The target was the N-terminal domain of the Lon protease of Trichlorobacter lovleyi, with the sequence: LPLLPIRDVVVYPFMIIPLFVGREMSIKAVDQALAGDRMIMLATQHDIGDEDPTPDKIYNVGTVAMIMRMLKLPDGRVKILVQGLVKARIAEFVEFKPFHTVRIERLVEPVAVDNLETEALMRTVREQLAKIAELGKQISPEVMVILENITDPGSMADLIASNLGLKLSEAQMLLEIEDPVRRLTKVNDLLAREH

The starting binder was a nanobody with the sequence: QVQLVESGGGLVQAGGSLRLSCAASGFTFSILGMGWYRQAPGKQRELVAAINRLGITNYADFVKGRFTISRGNAKNTVYLQMNSLSVEDTAVYYCATFGLSRSTNKVRGYWGQGTQVTVSS

In silico complex, binder last:
Amino acid sequence: LPLLPIRDVVVYPFMIIPLFVGREMSIKAVDQALAGDRMIMLATQHDIGDEDPTPDKIYNVGTVAMIMRMLKLPDGRVKILVQGLVKARIAEFVEFKPFHTVRIERLVEPVAVDNLETEALMRTVREQLAKIAELGKQISPEVMVILENITDPGSMADLIASNLGLKLSEAQMLLEIEDPVRRLTKVNDLLAREH
Amino acid sequence: QVQLVESGGGLVQAGGSLRLSCAASGFTFSILGMGWYRQAPGKQRELVAAINRLGITNYADFVKGRFTISRGNAKNTVYLQMNSLSVEDTAVYYCATFGLSRSTNKVRGYWGQGTQVTVSS
Repeated sequence: LPLLPIRDVVVYPFMIIPLFVGREMSIKAVDQALAGDRMIMLATQHDIGDEDPTPDKIYNVGTVAMIMRMLKLPDGRVKILVQGLVKARIAEFVEFKPFHTVRIERLVEPVAVDNLETEALMRTVREQLAKIAELGKQISPEVMVILENITDPGSMADLIASNLGLKLSEAQMLLEIEDPVRRLTKVNDLLAREH
Repeated sequence: QVQLVESGGGLVQAGGSLRLSCAASGFTFSILGMGWYRQAPGKQRELVAAINRLGITNYADFVKGRFTISRGNAKNTVYLQMNSLSVEDTAVYYCATFGLSRSTNKVRGYWGQGTQVTVSS
């Protein structure tokens, strides 16, 4: 897959977000993806200021995404709309020119344990979100409605995390937590800090 | 085999409404997202609306609140409710799905054959 190193956001599997792409190598990766099946590997880089990150400066876990649309901007940058599909790990850097090409391995999420502790955790998280909304923090009503209908702790964790404005390192750490219950537990801890 | 069947297209007068439907079938496929694209003669295919498995939506700027994407109860069907249609909406509308093939464990995209929407003045 073509690789797109991301400077300023961690993309989770359910996200539909715009990205601005200005680096020549990244624009070529986007063009290659669009010429094919529209699939691209998104991985966050360690340092936002790194113009040409080496493999060791790119987080190993990212998200396979589909490019929904592309728009060329007057200033030469490209705006793309992406939809995150599945978590993946970079198994190998295959090519470096004219853009990075990687081989990925899909990360399969373990099935969440269906027990009273998991149900209680999800209830606690929903209660914390309600309190944050009352304290004047703006969480979209649309997001709240979606969260009420989520029955999977992993998806709940990821949707909440994407709406918390987390530091890049925290968002990346959450992406890397494989177990969905552990990931939701960490999200709950982060929510408690917002009180 | 994954198959996408669009329906609901046709001829409508400006200001009218249409409801497009797309049914996805393919028992070895887990759908992660669905959407509608359109292509007018001489133009490139463009995104109209997308919806993911969590129900999160995105609309092209030209939609301006006129269209609504939704998923059916079985989650293998996507709809596009199109209101306040104008001549500029005349195009072939394509359903798309993106998902995981259980048999190959690969992420893949699939496209329907398209349904014609024609808006007369």

The site centered on target strands carrying the hydrophobic residues Phe14, Ile16, Met39, Met66, Met68, Leu81, Leu85 and Val86, together with the polar Gln83, Arg69 and Arg106. The binder's CDR2 lay against the target's Phe14 and Ile16, near helical residues such as Ile146 and Leu159, while CDR3 covered Met39, Met66 and Leu85 and reached Arg106. Residues are numbered sequentially along each chain, not by an antibody scheme. All structures and changes in binding described here were predicted, and none was measured.

The first mutant carried glutamate in place of Asn58, which rested against the target's Ile16 and Leu81, and glycine in place of Asn105, which hydrogen-bonded to the target's Arg106. Its predicted association with the target was disfavored relative to the starting design. Glu58 kept the same packing partners, but Gly105 made no lasting contact, and the binder's Leu32 left the target's Leu85. Losing the bond to Arg106 was a plausible cause, although the two mutations were not separated.

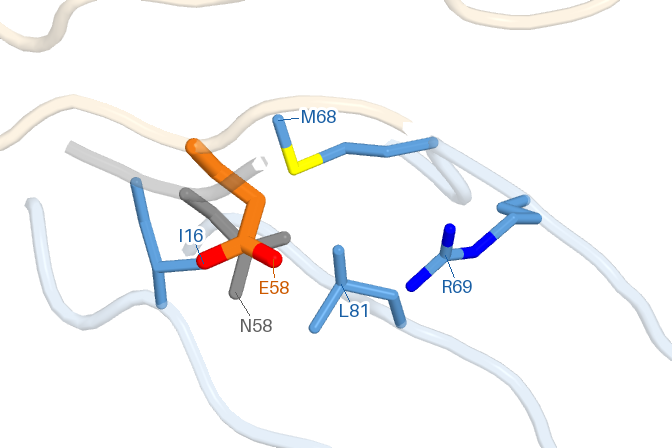
Glutamate in place of Asn58 near the target's Ile16, Met68, Arg69 and Leu81, with the old side chain gray, the new one orange and target residues blue. Dashes in these pictures mark polar contacts in a single prediction; some don't hold up in repeat predictions, and the text doesn't count them.

The next mutant combined leucine in place of Asn52, which hydrogen-bonded to the backbone of the target's Phe14, with isoleucine in place of Phe98, which lay on the target's Met39, Met66 and Leu85. Swapping in the pair was predicted to leave a far weaker binder. It could not be placed reliably on the target, so no new contacts could be assigned.

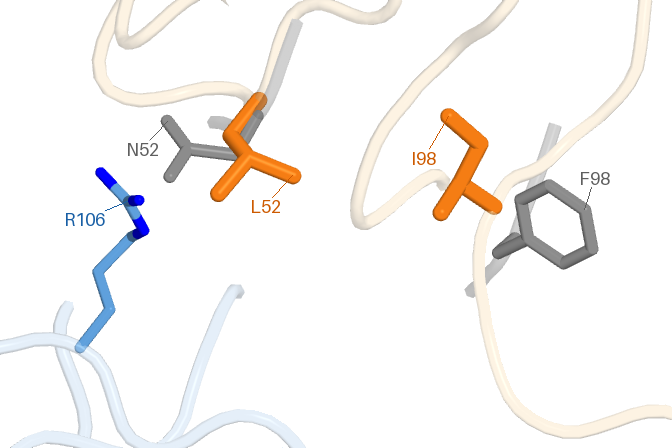
Leucine in place of Asn52 and isoleucine in place of Phe98, with the target's Arg106 and the old binder superposed on the new pose.

Leucine in place of Asn52, the partner of the target's Phe14 backbone, was then tried alone. In terms of binding, it presumably made the nanobody far inferior to the starting design, and no dependable binding mode emerged. A leucine side chain cannot form hydrogen bonds, which suggested that the bond to the backbone anchored CDR2.

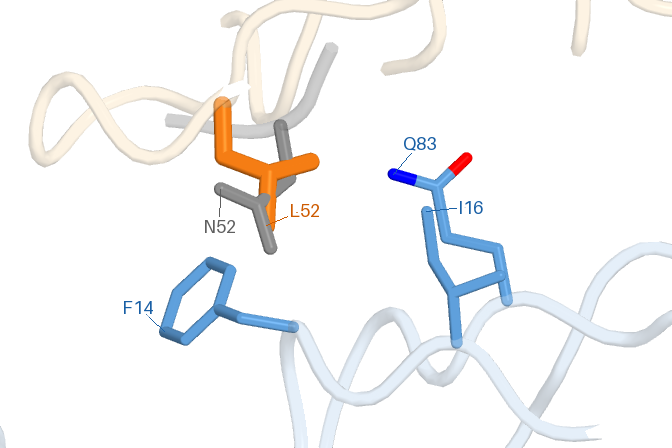
Leucine in place of Asn52, with the target's Phe14, Ile16 and Gln83.

Another mutant had aspartate in place of Asn52, at the same backbone contact. Its computed affinity was far lower than that of the starting design, and its position on the target was uncertain. Aspartate has nearly the shape of asparagine but is charged and lacks the amide hydrogens, so both replacements pointed to a need for a hydrogen-bond donor.

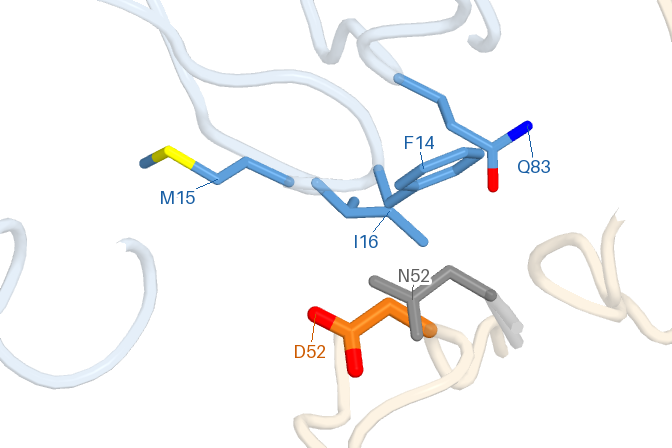
Aspartate in place of Asn52, with the target's Phe14, Met15, Ile16 and Gln83.

Aspartate in place of Asn52 was next paired with glutamate in place of Phe98, the ring on the target's Met39, Met66 and Leu85. The modelled association was disfavored relative to the starting design. The binder adopted a different pose, in which Asp52 had no persistent partner and Glu98 formed a salt bridge with the target's Arg69. That bridge may explain why the loss was smaller than with Asp52 alone, but it gave no evidence that the hydrophobic patch accepted a charge.

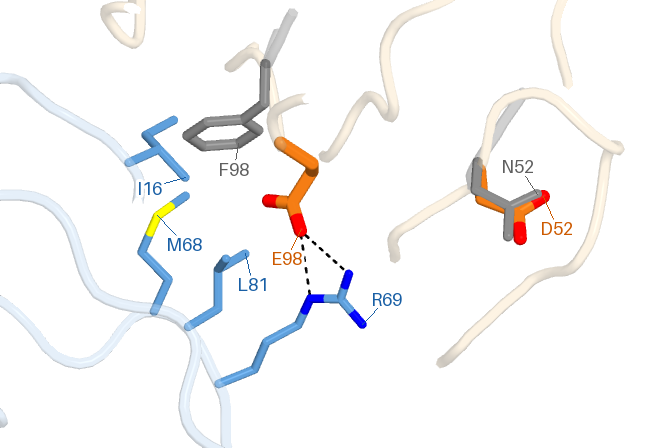
Glutamate in place of Phe98 and aspartate in place of Asn52, with the target's Ile16, Met68, Arg69 and Leu81 and the old binder superposed on the new pose.

Within CDR2, histidine in place of Arg53 was combined with methionine in place of Ile56. The arginine had hydrogen-bonded to the target's Ser155, and the isoleucine had grazed its Phe14, Ile16, Ile146 and Leu159. These swaps were expected to leave a binder about as good as the starting design, and they were not kept. His53 leaned on the target's Phe14, and Met56 settled against its Met15, Ile16, Ile146 and Leu159. Elsewhere, the binder's Leu47 and Leu100 lost their packing, so gains and losses may have cancelled.

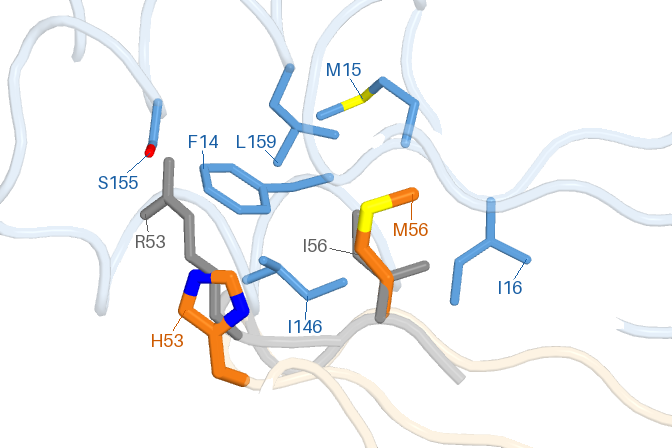
Methionine in place of Ile56 and histidine in place of Arg53, with the target's Phe14, Ile16, Ile146, Ser155 and Leu159.

Threonine in place of Arg53 and glutamine in place of Asn105 altered the residues bonded to the target's Ser155 and Arg106, respectively. Together they presumably made the binder far inferior to the starting design. No reliable structure was available to explain the loss, and neither mutation could be singled out.

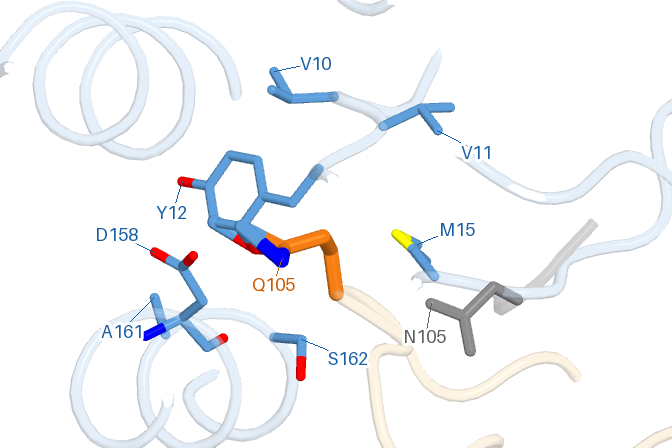
Glutamine in place of Asn105, with the target's Tyr12, Met15, Asp158 and Ser162 and the old binder superposed on the new pose.

The following mutant had glutamate in place of Ile56, which loosely adjoined the target's Phe14, Ile16, Ile146 and Leu159. Its predicted affinity was probably lower than that of the starting design. Glu56 only brushed those residues and the target's Val143 and Asn163. Any penalty may have come from holding an unpaired carboxylate in mostly nonpolar surroundings.

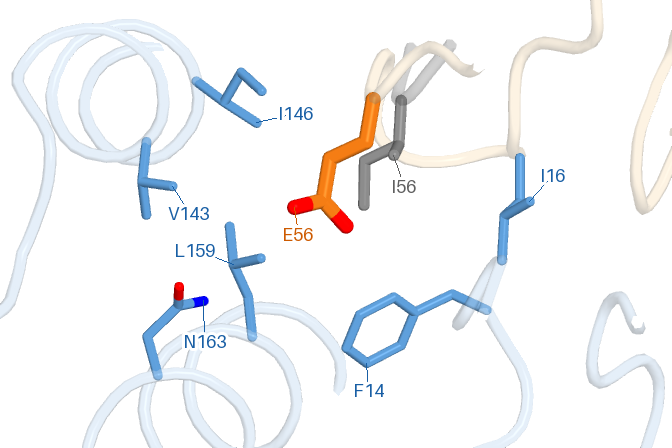
Glutamate in place of Ile56, with the target's Phe14, Ile16, Val143, Ile146, Leu159 and Asn163.

Tyrosine in place of Asn105 changed only the residue hydrogen-bonded to the target's Arg106. For this mutant, the computed association was disfavored relative to the starting design. The tyrosine made only glancing contact with Arg106, and the hydrogen bond was gone. The large ring apparently could not present its hydroxyl where the short amide had been.

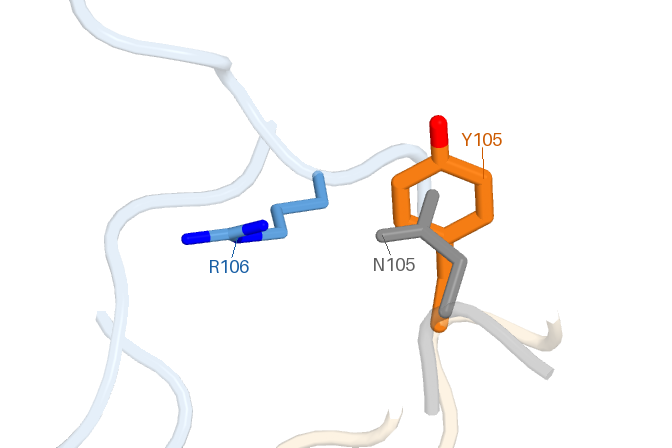
Tyrosine in place of Asn105, with the target's Arg106.

In CDR3, tyrosine in place of Phe98, over the target's Met39, Met66 and Leu85, was combined with aspartate in place of Asn105, beside the target's Arg106. Introducing both was predicted to give a far weaker binder than the starting design. The complex had no well-defined arrangement, so contacts offered no explanation.

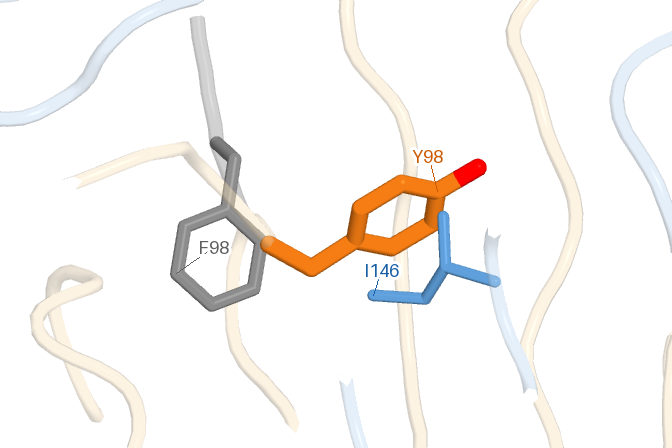
Tyrosine in place of Phe98, with the target's Ile146 and the old binder superposed on the new pose.

In CDR1, asparagine was put in place of Gly33, which lay just within reach of the target's Gln83. In terms of predicted binding, this mutant was superior to the starting design, and it became the best design so far. Asn33 hydrogen-bonded to Gln83, as did the binder's Asn52, and the binder's Ile56 closed onto the target's Ile16. The amide probably helped by supplying a polar partner where glycine had no side chain to offer.

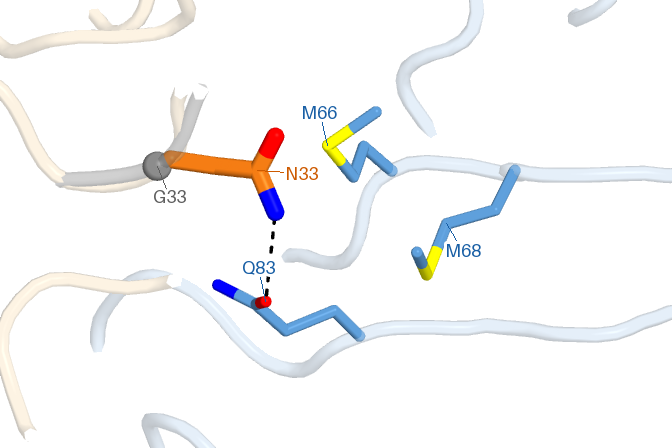
Asparagine in place of Gly33, with the target's Met66, Met68 and Gln83.

With Asn33 carried forward, threonine was tried in place of Val107, which sat against the target's Met39. Computed affinity was far lower than that of the best design so far, and the binder could not be positioned with confidence. Because threonine essentially exchanges one methyl of valine for a hydroxyl, the result suggested that this contact had to remain nonpolar.

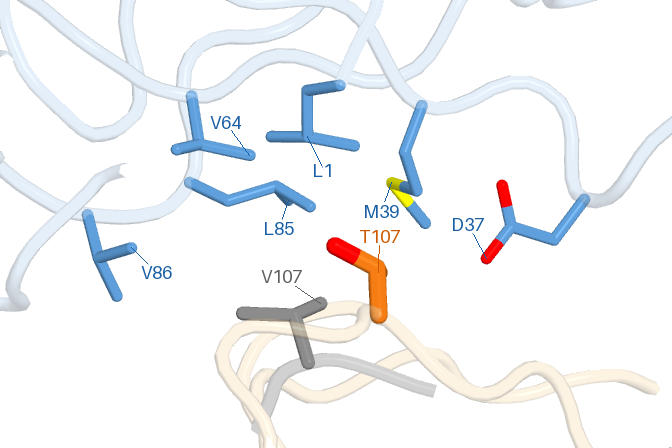
Threonine in place of Val107, with the target's Asp37, Met39, Val64, Leu85 and Val86.

The next mutant had aspartate in place of Asn58, which contacted the target's Ile16 and Leu81, and tyrosine in place of Phe98, which now lay against the target's Arg38 and Met66. Its predicted association was favored over the best design so far, and both mutations were kept. Tyr98 covered the target's Met39, Met66 and Leu85 and hydrogen-bonded to the backbone of its Asp37. Asp58 made only light contacts, and the binder's Asn52 lost its bond to the target's Gln83. Tyrosine plausibly added a polar anchor while preserving aromatic packing, but its contribution was not isolated.

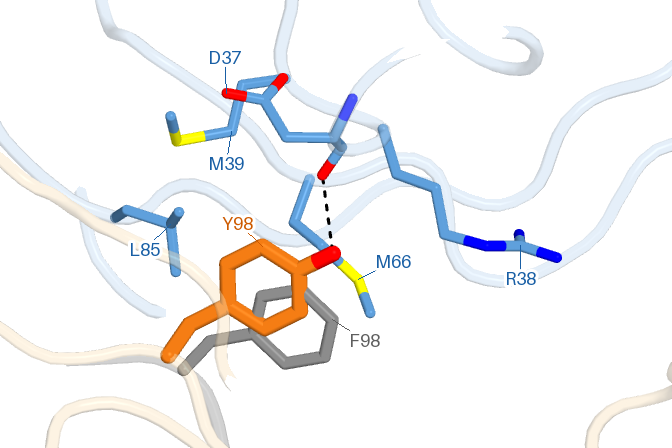
Tyrosine in place of Phe98, with the target's Asp37, Arg38, Met39, Met66 and Leu85.

Asparagine was then restored in place of Asp58, which skimmed the target's Ile16, Met68 and Leu81, together with aspartate in place of Asn105, which lay along the target's Arg106 and hydrogen-bonded to it. These swaps were expected to leave a far weaker binder than the best design so far. The pose changed, bringing Asn58 to the target's Val145 and Asn149 and leaving Asp105 near its Ile16, Ile17 and Pro18. This mutant shared Asn58, Tyr98 and Asp105 with the earlier CDR3 double mutant, which suggested that the combination was unfavorable.

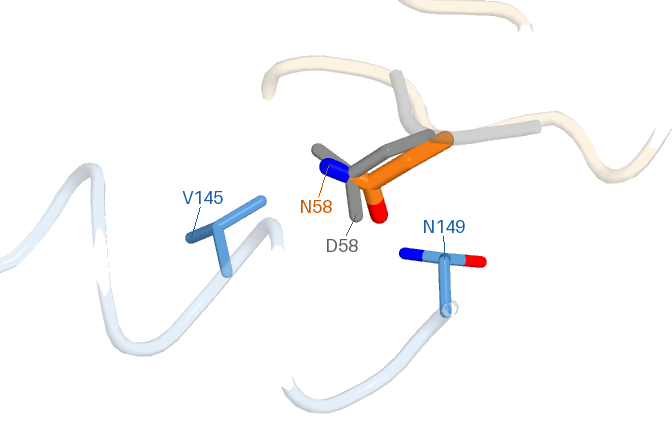
Asparagine in place of Asp58, with the target's Val145 and Asn149 and the old binder superposed on the new pose.

Aspartate in place of Asn105, at the same contact with the target's Arg106, was also tried with Asp58 retained. It presumably made the binder slightly superior to the best design so far, and it was kept. Asp105 formed a salt bridge with Arg106, the likely source of the small gain, and the backbone of the binder's Leu32 bonded to the target's Gln83. This mutant differed from the preceding one only at position 58, so Asp58 mattered greatly in this background. Its salt bridge with the target's Arg69, present in this model, may have helped to hold the pose.

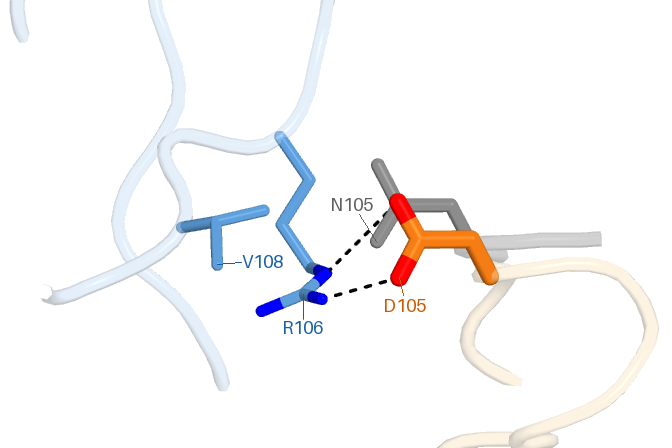
Aspartate in place of Asn105, with the target's Arg106 and Val108.

The best design overall thus carried Asn33, Asp58, Tyr98 and Asp105. It had a confidently modelled interface and was predicted to bind far better than the starting design. Its sequence was: QVQLVESGGGLVQAGGSLRLSCAASGFTFSILNMGWYRQAPGKQRELVAAINRLGITDYADFVKGRFTISRGNAKNTVYLQMNSLSVEDTAVYYCATYGLSRSTDKVRGYWGQGTQVTVSS

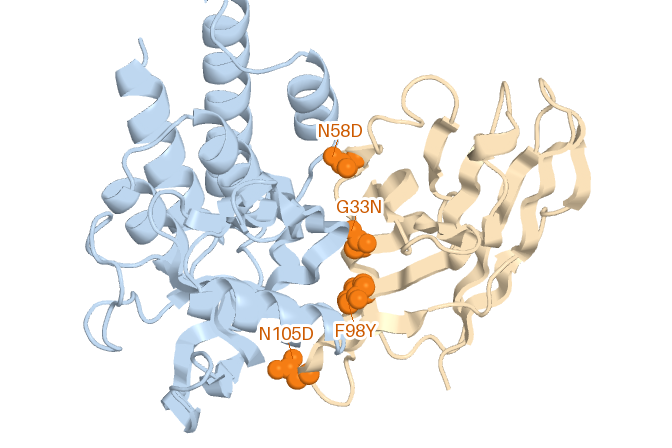
The final complex, with the target pale blue, the binder pale orange and the side chains that differ from the start shown as orange spheres.

Taken together, the predictions favored a binder that covered the target's hydrophobic strands and met their polar groups with short side chains. In CDR3, this meant an aromatic ring at position 98 over the target's Met39, Met66 and Leu85, and a nonpolar valine at position 107. The binder's Asn52 was favored for bonding to the target's Phe14 backbone, and its Asn33 for bonding to the target's Gln83. Aspartates at binder positions 58 and 105 matched the target's Arg69 and Arg106, while positions 53 and 56 tolerated histidine and methionine together. The predictions argued against leucine or aspartate at position 52, threonine at 107, tyrosine at 105 and probably glutamate at 56. They also favored combining Tyr98 with Asp105 only when Asp58 was present, so a locally sensible charge pair still depended on the rest of the interface.